Scientist: What is the target?

Colleague: It is a PemK/MazF family toxin from a type II toxin-antitoxin system in Alphaproteobacteria.

Scientist: The binder is a 64-residue minibinder, and these are the sequences.

Target: MSGRPGTRHAAAKRSCFVRYSSRTPSSRNPPCSSRNGLVKKTKRPSVICERYDTIVVPFPFADIPILKRRPAAVISAGGFNRANDATVVAMITTAKASNWPSDVAITDLDAAGLRVPCLIRWRMATIPNDLVLRRLGELNPLDRLECERQLANILR

Starting binder: MTEEEKEAQRLFDKMNGEIIILLRWLAENGVDTEHPTYQRYWGRVKAATKEFMKLAMKIYREYQ

Predicted starting complex, target first:
């Protein structure tokens, strides 16, 4: 499904998330609703994320609230994700002044479906596959390579 | 931040640590779901995740 719709640099915040409900009809009212991706969440367990996909998941966050719909990068391989019905993801956050030595800046925001400068930080969670809300895109080859390097470094 | 939110962050950090241990083992040994060590490490990840998600989902519903 090559997409479509238009992601853009609208959100200025840490939110880094994209409304892929091209399905968000322009209905005025509301609906759009409680959240931009209002559309009913019908993720099916049969959708298996692949390593370095960028996805929207309920992810804990330091300020508030604890779980928000946030972008995250898939770290575990599709075989693991399928076998365990769960996916390991790493935090994606905005590229502010704070920066950890192992953070990976995402250089191709369009490929990743992101709208503001973001980085990957190696705070990870395991998310059941049925809680994956949407796929945003994927890291480009150069960003994947840097992730491989930094991940190997923190796993030694 | 509420006390529940602080506890959820602690449980997240615990889950993250277990994930790192599992990933380190997988990097050396690959995925073999029958290997006893894999089962132990994945089991620890699952238990920590269950604890975290139970509290995190409770908090999430309160924000609805």
């Amino acid at each position: 499904m090559s997409g479509r719709p238009g992601t853009r640099h609208a959100a200025a915040k840490r939110s880094c998330f994209v409304r892929y409900s091209s399905r968000t009809p322009s209905s005025r009212n509301p609906p759009c609703s409680s959240r931009n991706g209002l559309v009913k969440k019908t993720k099916r367990p049969s959708v298996i994320c692949e390593r370095y996909d960028t996805i929207v998941v309920p992810f804990p966050f330091a300020d508030i609230p604890i779980l928000k719909r946030r972008p995250a990068a898939v770290i575990s391989a599709g075989g693991f994700n399928r076998a365990n019905d769960a996916t390991v993801v790493a935090m994606i956050t905005t590229a502010k002044a704070s920066n950890w030595p192992s953070d990976v800046a995402i250089t191709d925001l369009d490929a990743a479906g992101l709208r503001v400068p973001c980085l990957i930080r190696w705070r990870m969670a395991t998310i059941p596959n049925d809680l994956v809300l949407r796929r945003l895109g994927e890291l480009n080859p150069l960003d994947r390579l840097e992730c491989e390097r930094q991940l190997a470094n923190i796993l030694r | 931040m509420t006390e529940e939110e602080k506890e959820a962050q602690r449980l997240f950090d615990k889950m993250n640590g277990e994930i790192i241990i599992l990933l380190r083992w997988l990097a050396e040994n690959g995925v073999d779901t029958e290997h006893p060590t894999y089962q132990r490490y994945w089991g620890r990840v699952k238990a920590a995740t269950k604890e975290f998600m139970k509290l995190a989902m409770k908090i999430y519903r309160e924000y609805q």

Where does it sit?

Colleague: Its two helices lie across a largely nonpolar site, centred on the target strand running from Arg123 to Thr126. Toward one end are the target's Phe59, Pro60, Pro65, Ile66 and Leu67; toward the other are its Phe80, Asn84 and Leu155. Every structure and outcome here is a prediction, and none rests on a binding measurement.

Scientist: What does I19V, in the binder's first helix, do?

Colleague: It is expected to reduce affinity sharply. Ile19 rests against the target's Met124, Ala125 and Thr126, while the valine variant cannot be placed on the target with confidence. Valine is just one carbon shorter, which suggests a close fit that needs isoleucine's full reach. The starting design remains the reference, the best so far.

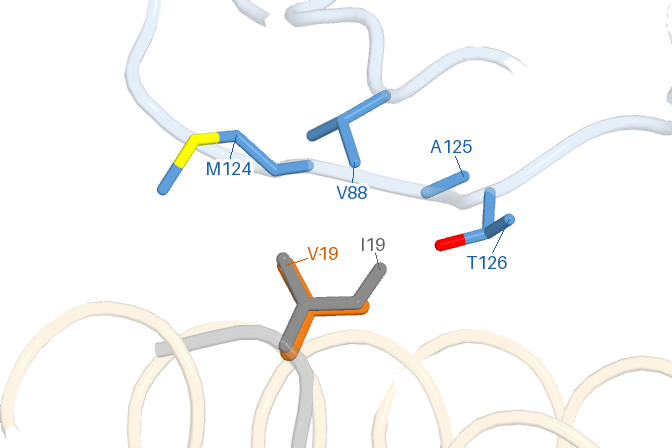
I19V is shown by target residues Val88, Met124, Ala125 and Thr126, with the old side chain gray, the new one orange and the target's residues blue. Each close-up shows one of several predicted models, with close polar atoms joined by dashes; some don't hold up in repeat predictions, and the text doesn't count them.

Scientist: And R24K, further along that helix?

Colleague: That change is expected to enhance affinity, so it enters the reference. Arg24 hydrogen-bonds to the backbone of the target's Leu155, whereas lysine only grazes Leu155 and Arg156. The binder also loses Glu5's contact with target Ile66 and Tyr60's hydrogen bond to target Arg69. The positive charge is preserved, but the contacts don't explain the gain.

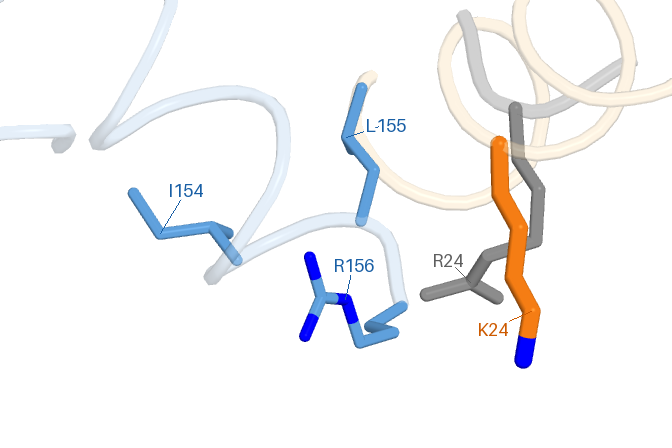
R24K is shown beside the target's Ile154, Leu155 and Arg156.

Scientist: What about L23F, next door?

Colleague: A large reduction in affinity is expected, and leucine stays. Leu23 sits against the target's Met124 and Leu155. Phenylalanine keeps both and also reaches the target's Ile75 and Val88, while binder Ile19 picks up Val88 too. Touching more residues need not mean fitting better: the rigid ring may crowd a space that suits leucine.

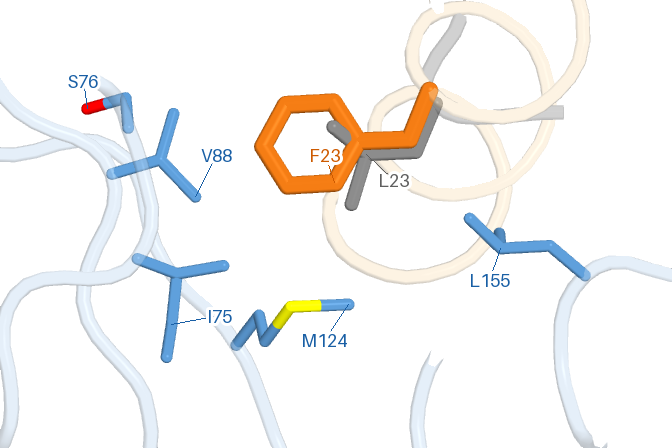
L23F is shown among target residues Ile75, Ser76, Val88, Met124 and Leu155.

Scientist: How does F12I, earlier in the first helix, fare?

Colleague: It is expected to reduce affinity, so Phe12 is retained. The ring spans the target's Phe59, Pro60 and Arg123, but isoleucine reaches only Arg123. The binder's second helix gains contacts with target Phe59 and Ile66, while Glu5 and Tyr63 lose theirs with the target's Pro65 and Ile66. A broad aromatic face probably covers this patch better than a branched chain.

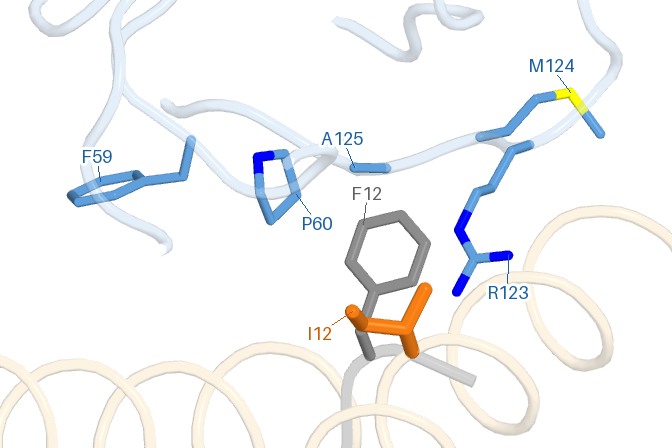
F12I is shown with the target's Phe59, Pro60, Arg123, Met124 and Ala125.

Scientist: What happens with K24Y?

Colleague: Affinity is expected to fall steeply, and the reference keeps lysine. Tyrosine settles against the target's Leu155, which Lys24 only brushes, so the extra contact doesn't account for the result. Giving up a flexible, charged side chain for a ring may be costly here.

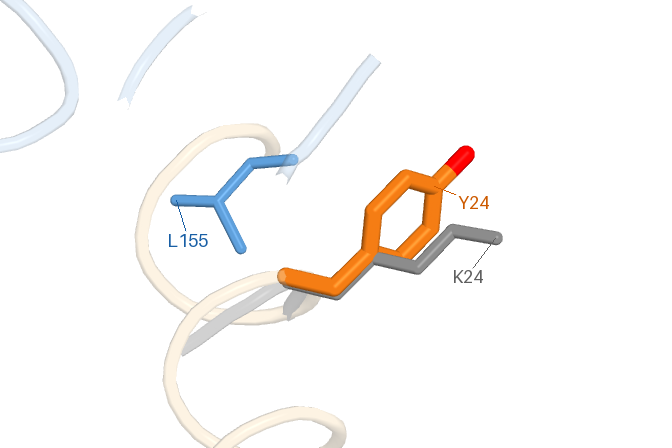
K24Y is shown near the target's Leu155, with the old binder superimposed on the new pose.

Scientist: And W42N, in the binder's second helix?

Colleague: This variant is expected to reduce affinity greatly and is dropped. Trp42 contacts the target's Phe80, Asn84, Ala86 and Thr126, and hydrogen-bonds to Asn84. With asparagine, no reliable binding arrangement emerges. Asparagine can form hydrogen bonds too, but presumably cannot replace the reach and surface of tryptophan's fused rings.

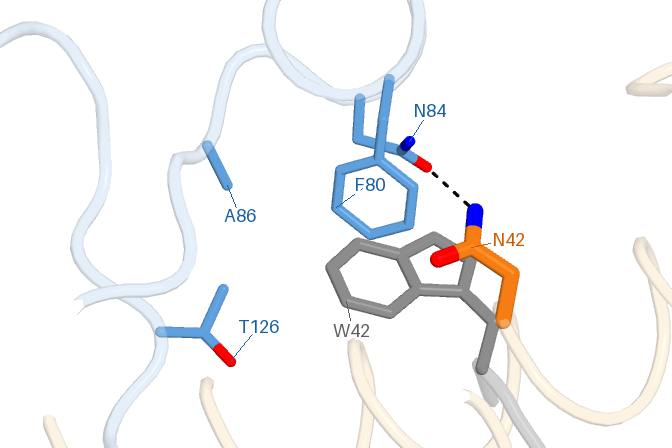
W42N is shown with target residues Phe80, Asn84, Ala86 and Thr126.

Scientist: What does M15Y do in the first helix?

Colleague: Much lower affinity is expected, so methionine remains. Met15 lies against the target's Ala125, and the tyrosine variant's position on the target is uncertain. A slender, bendable chain may fit over that strand where a stiff ring cannot.

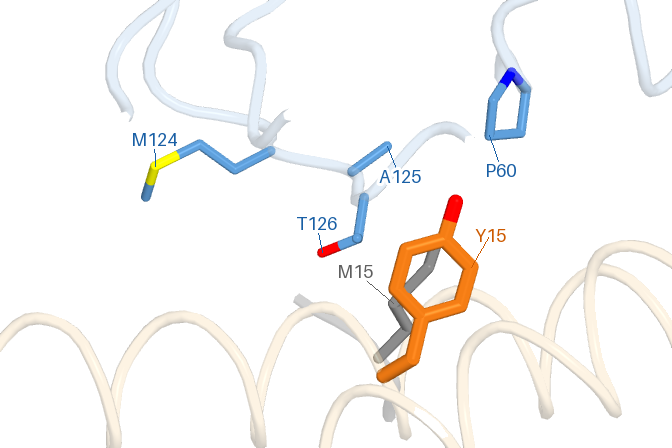
M15Y is shown near the target's Pro60, Met124, Ala125 and Thr126.

Scientist: How about T49A, in the second helix?

Colleague: It is expected to reduce affinity substantially and is not kept. Thr49 nestles against the target's Thr126, which alanine hardly reaches, and the binder shifts. Its Gln9 now meets target Ala62, with a hydrogen bond to that backbone, its Phe12 trades target Pro60 for Phe61, and its Glu5 leaves target Pro65. Threonine's particular size may help seat the helix.

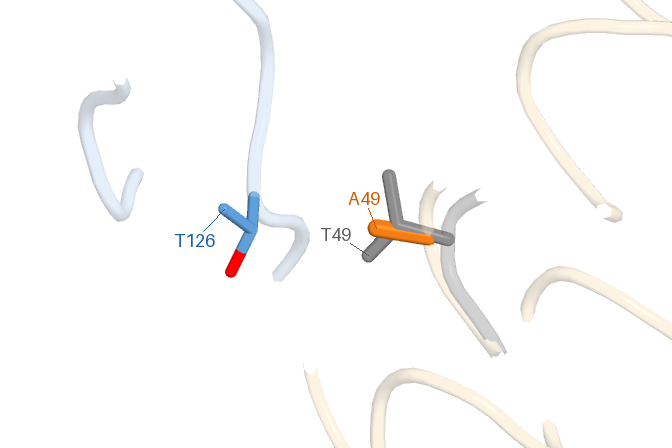
T49A is shown opposite the target's Thr126.

Scientist: Back in the first helix, what about I19T?

Colleague: Again, the expected reduction in affinity is large, and isoleucine stays. In the reference, Ile19 contacts the target's Met124 and Ala125; with threonine, the complex cannot be modelled confidently. Threonine is about valine's size and adds a hydroxyl, so both results suggest that this spot needs enough nonpolar bulk.

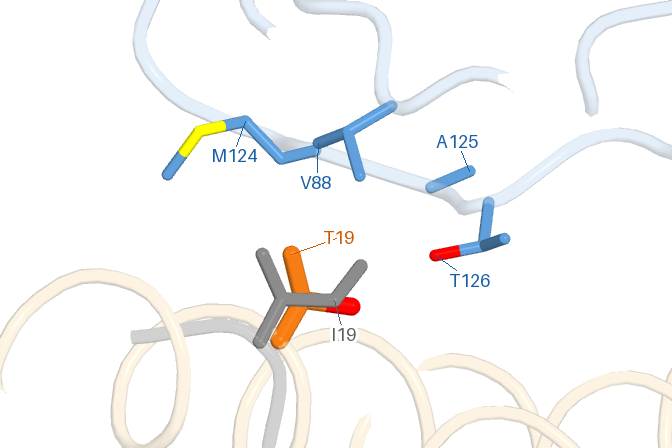
I19T is shown with the target's Val88, Met124, Ala125 and Thr126.

Scientist: And L22F, one turn further on?

Colleague: That is expected to enhance affinity greatly, and it joins Lys24 in the reference. Leu22 touches the target's Phe80 in the starting design but has no stable contact after R24K. Phenylalanine reaches Phe80, while the binder's Tyr38 gives up its own contact there. One aromatic ring against another plausibly covers this residue more effectively.

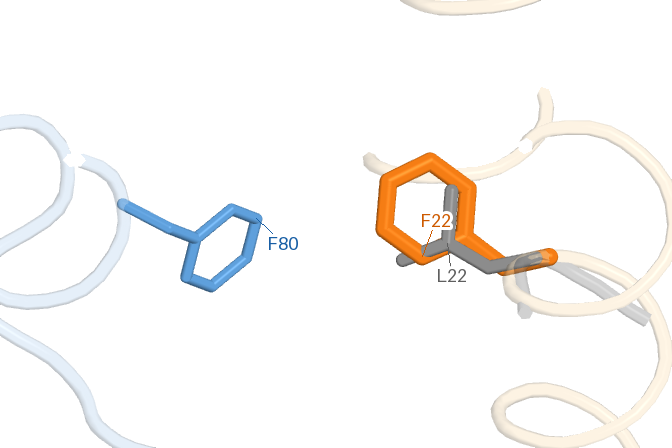
L22F is shown next to the target's Phe80.

Scientist: What comes of M1A, at the binder's amino terminus?

Colleague: Affinity is expected to stay about the same, so the reference is unchanged. Met1 only skims the target's Asp63 and Pro65, and alanine makes no lasting contact. Binder Phe12 swaps target Pro60 for Phe61, and binder Phe52 loses target Leu67. This terminal side chain seems to contribute little.

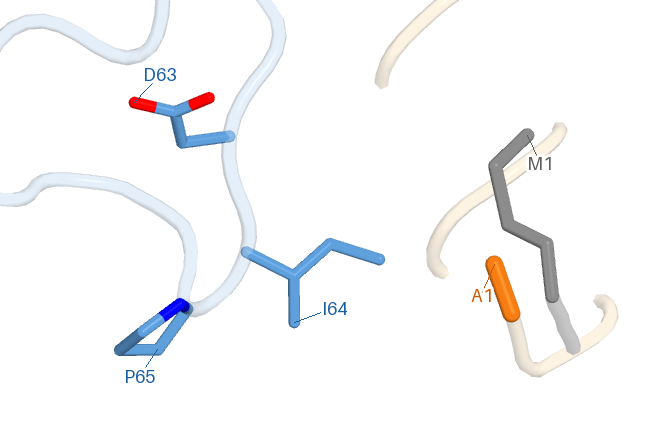
M1A is shown near target residues Asp63, Ile64 and Pro65.

Scientist: What about I59L, late in the second helix?

Colleague: Enhanced affinity is expected, and this change is carried forward as well. Ile59 makes only glancing contact with the target's Ile66, whereas leucine sits properly against it, and binder Gln9 gains a contact with target Pro65. The two side chains are the same size, but leucine branches further from the backbone, which may help it reach this loop. It also generally suits helices better.

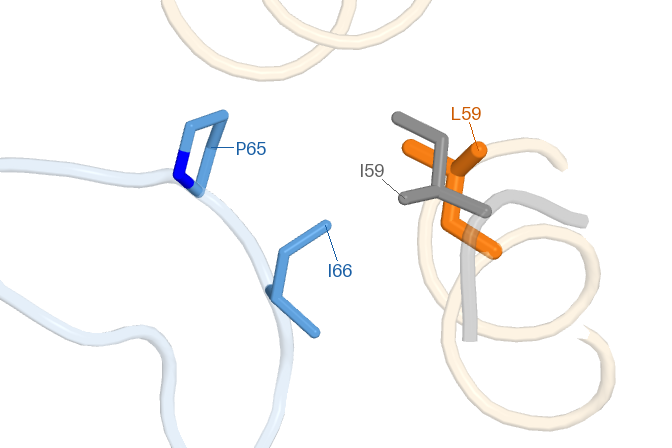
I59L is shown with the target's Pro65 and Ile66.

Scientist: How does F22M compare?

Colleague: It is expected to reduce affinity, so phenylalanine stays. Methionine still touches the target's Phe80, though binder Ile19 loses a contact with target Val88. Together with the leucine result, this suggests that a flat ring suits Phe80 better than a nonpolar chain does.

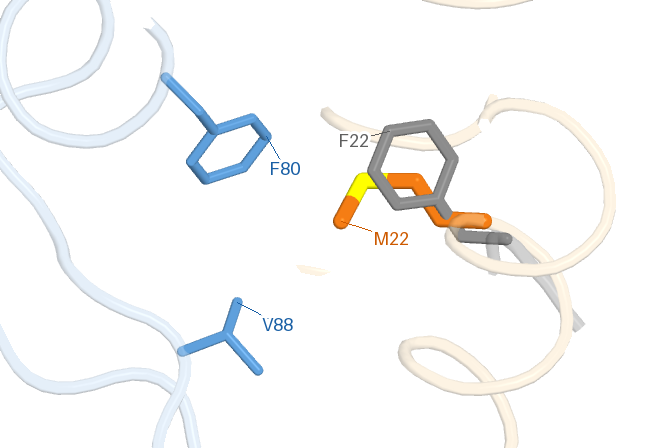
F22M is shown beside the target's Phe80 and Val88.

Scientist: And N16V, in the middle of the first helix?

Colleague: The change is expected to reduce affinity severely and is discarded. Asn16 hydrogen-bonds to the backbone of the target's Met124, and the valine variant finds no dependable placement. Valine's side chain cannot make that bond, so it probably leaves a polar backbone group covered without a partner.

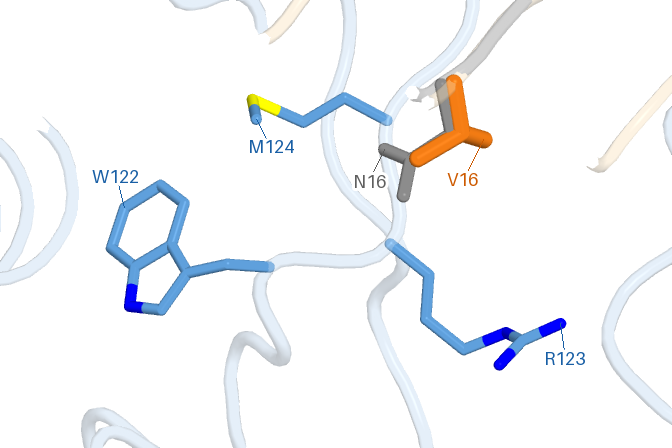
N16V is shown along the target's Trp122, Arg123 and Met124.

Scientist: What does K24W do?

Colleague: A reduction in affinity is expected, leaving lysine in place. In the current reference, Lys24 rests against the target's Leu155. Tryptophan does too and adds a hydrogen bond to its backbone, while binder Ile19 loses target Val88. Arginine makes such a bond as well and also trails lysine, so that bond is evidently no guarantee. The contacts leave the preference for lysine unexplained.

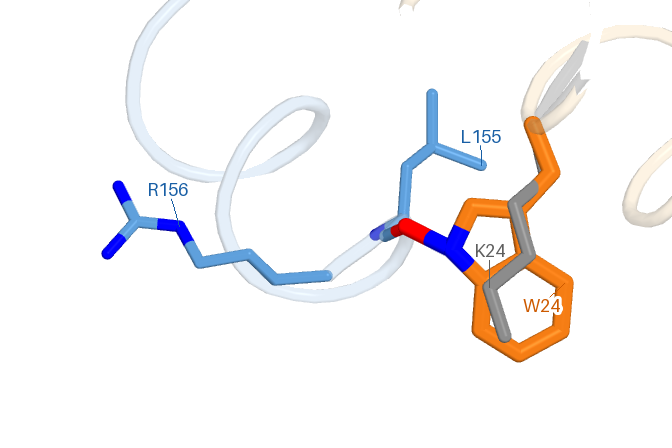
K24W is shown with the target's Leu155 and Arg156.

Scientist: What about F22K?

Colleague: Affinity is expected to drop drastically, and Phe22 is kept. Its ring lies against the target's Phe80, but with lysine there is no trustworthy model of the complex. Lysine removes the aromatic surface and brings a charge to a nonpolar patch, and either could be responsible.

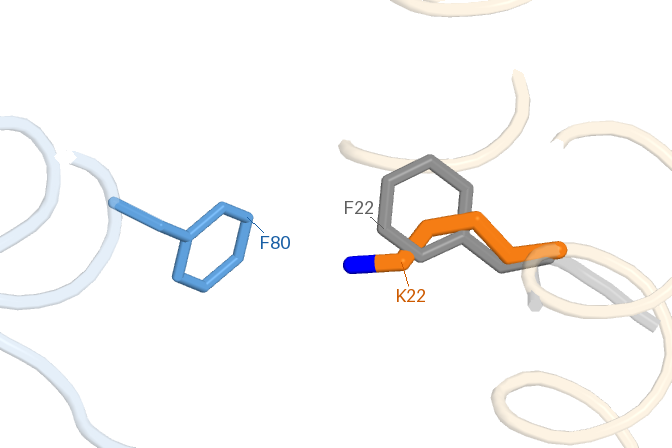
F22K is shown by the target's Phe80, with the variant superimposed on the earlier design's pose.

Scientist: And T49I?

Colleague: It is expected to reduce affinity by a wide margin, so threonine remains. Thr49 contacts the target's Thr126, while the isoleucine variant cannot be positioned reliably. Since the smaller alanine also does poorly, the spot may require threonine's size, its hydroxyl, or both.

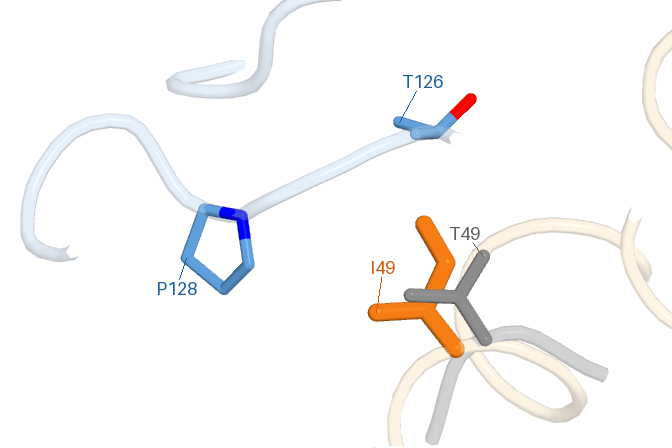
T49I is shown near the target's Thr126 and Pro128.

Scientist: Which design is best overall?

Colleague: The one carrying R24K, L22F and I59L. It is expected to have much higher affinity than the starting design, and its interface is modelled with confidence.

Final binder: MTEEEKEAQRLFDKMNGEIIIFLKWLAENGVDTEHPTYQRYWGRVKAATKEFMKLAMKLYREYQ

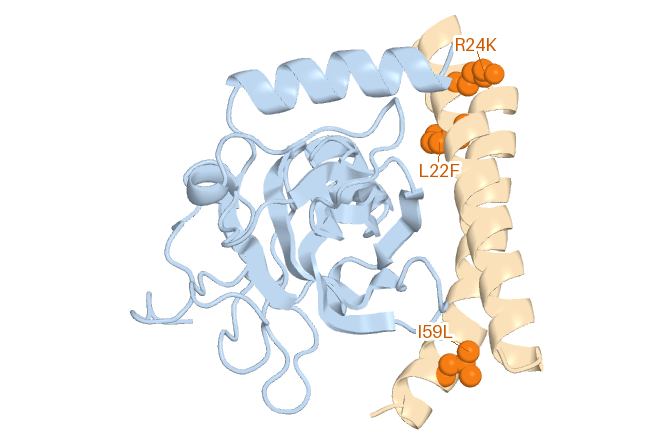
The final complex is shown with the target pale blue, the binder pale orange and the side chains that differ from the start as orange spheres.

Scientist: So what does this target want from a binder?

Colleague: The predictions favor a close fit along the target's central strand. On the binder, that means flexible Met15 against Ala125, Asn16 hydrogen-bonding to the Met124 backbone, Ile19 and Leu23 against Met124, and Thr49 opposite Thr126.

They also favor aromatic side chains on either side: binder Phe12 over the target's Phe59 and Pro60, and binder Phe22 and Trp42 at the target's Phe80, with Trp42 hydrogen-bonding to Asn84. At the edges, leucine is preferred at binder position 59, facing Ile66, and lysine at 24, near Leu155, while position 1 appears tolerant.

They argue against rings at binder positions 15, 23 and 24, smaller side chains at 12, 19 and 42, and a charge at 22. They also disfavor losing the hydrogen bond at 16, or making 49 nonpolar, whether smaller or larger. Added contacts alone are a poor guide to predicted affinity here.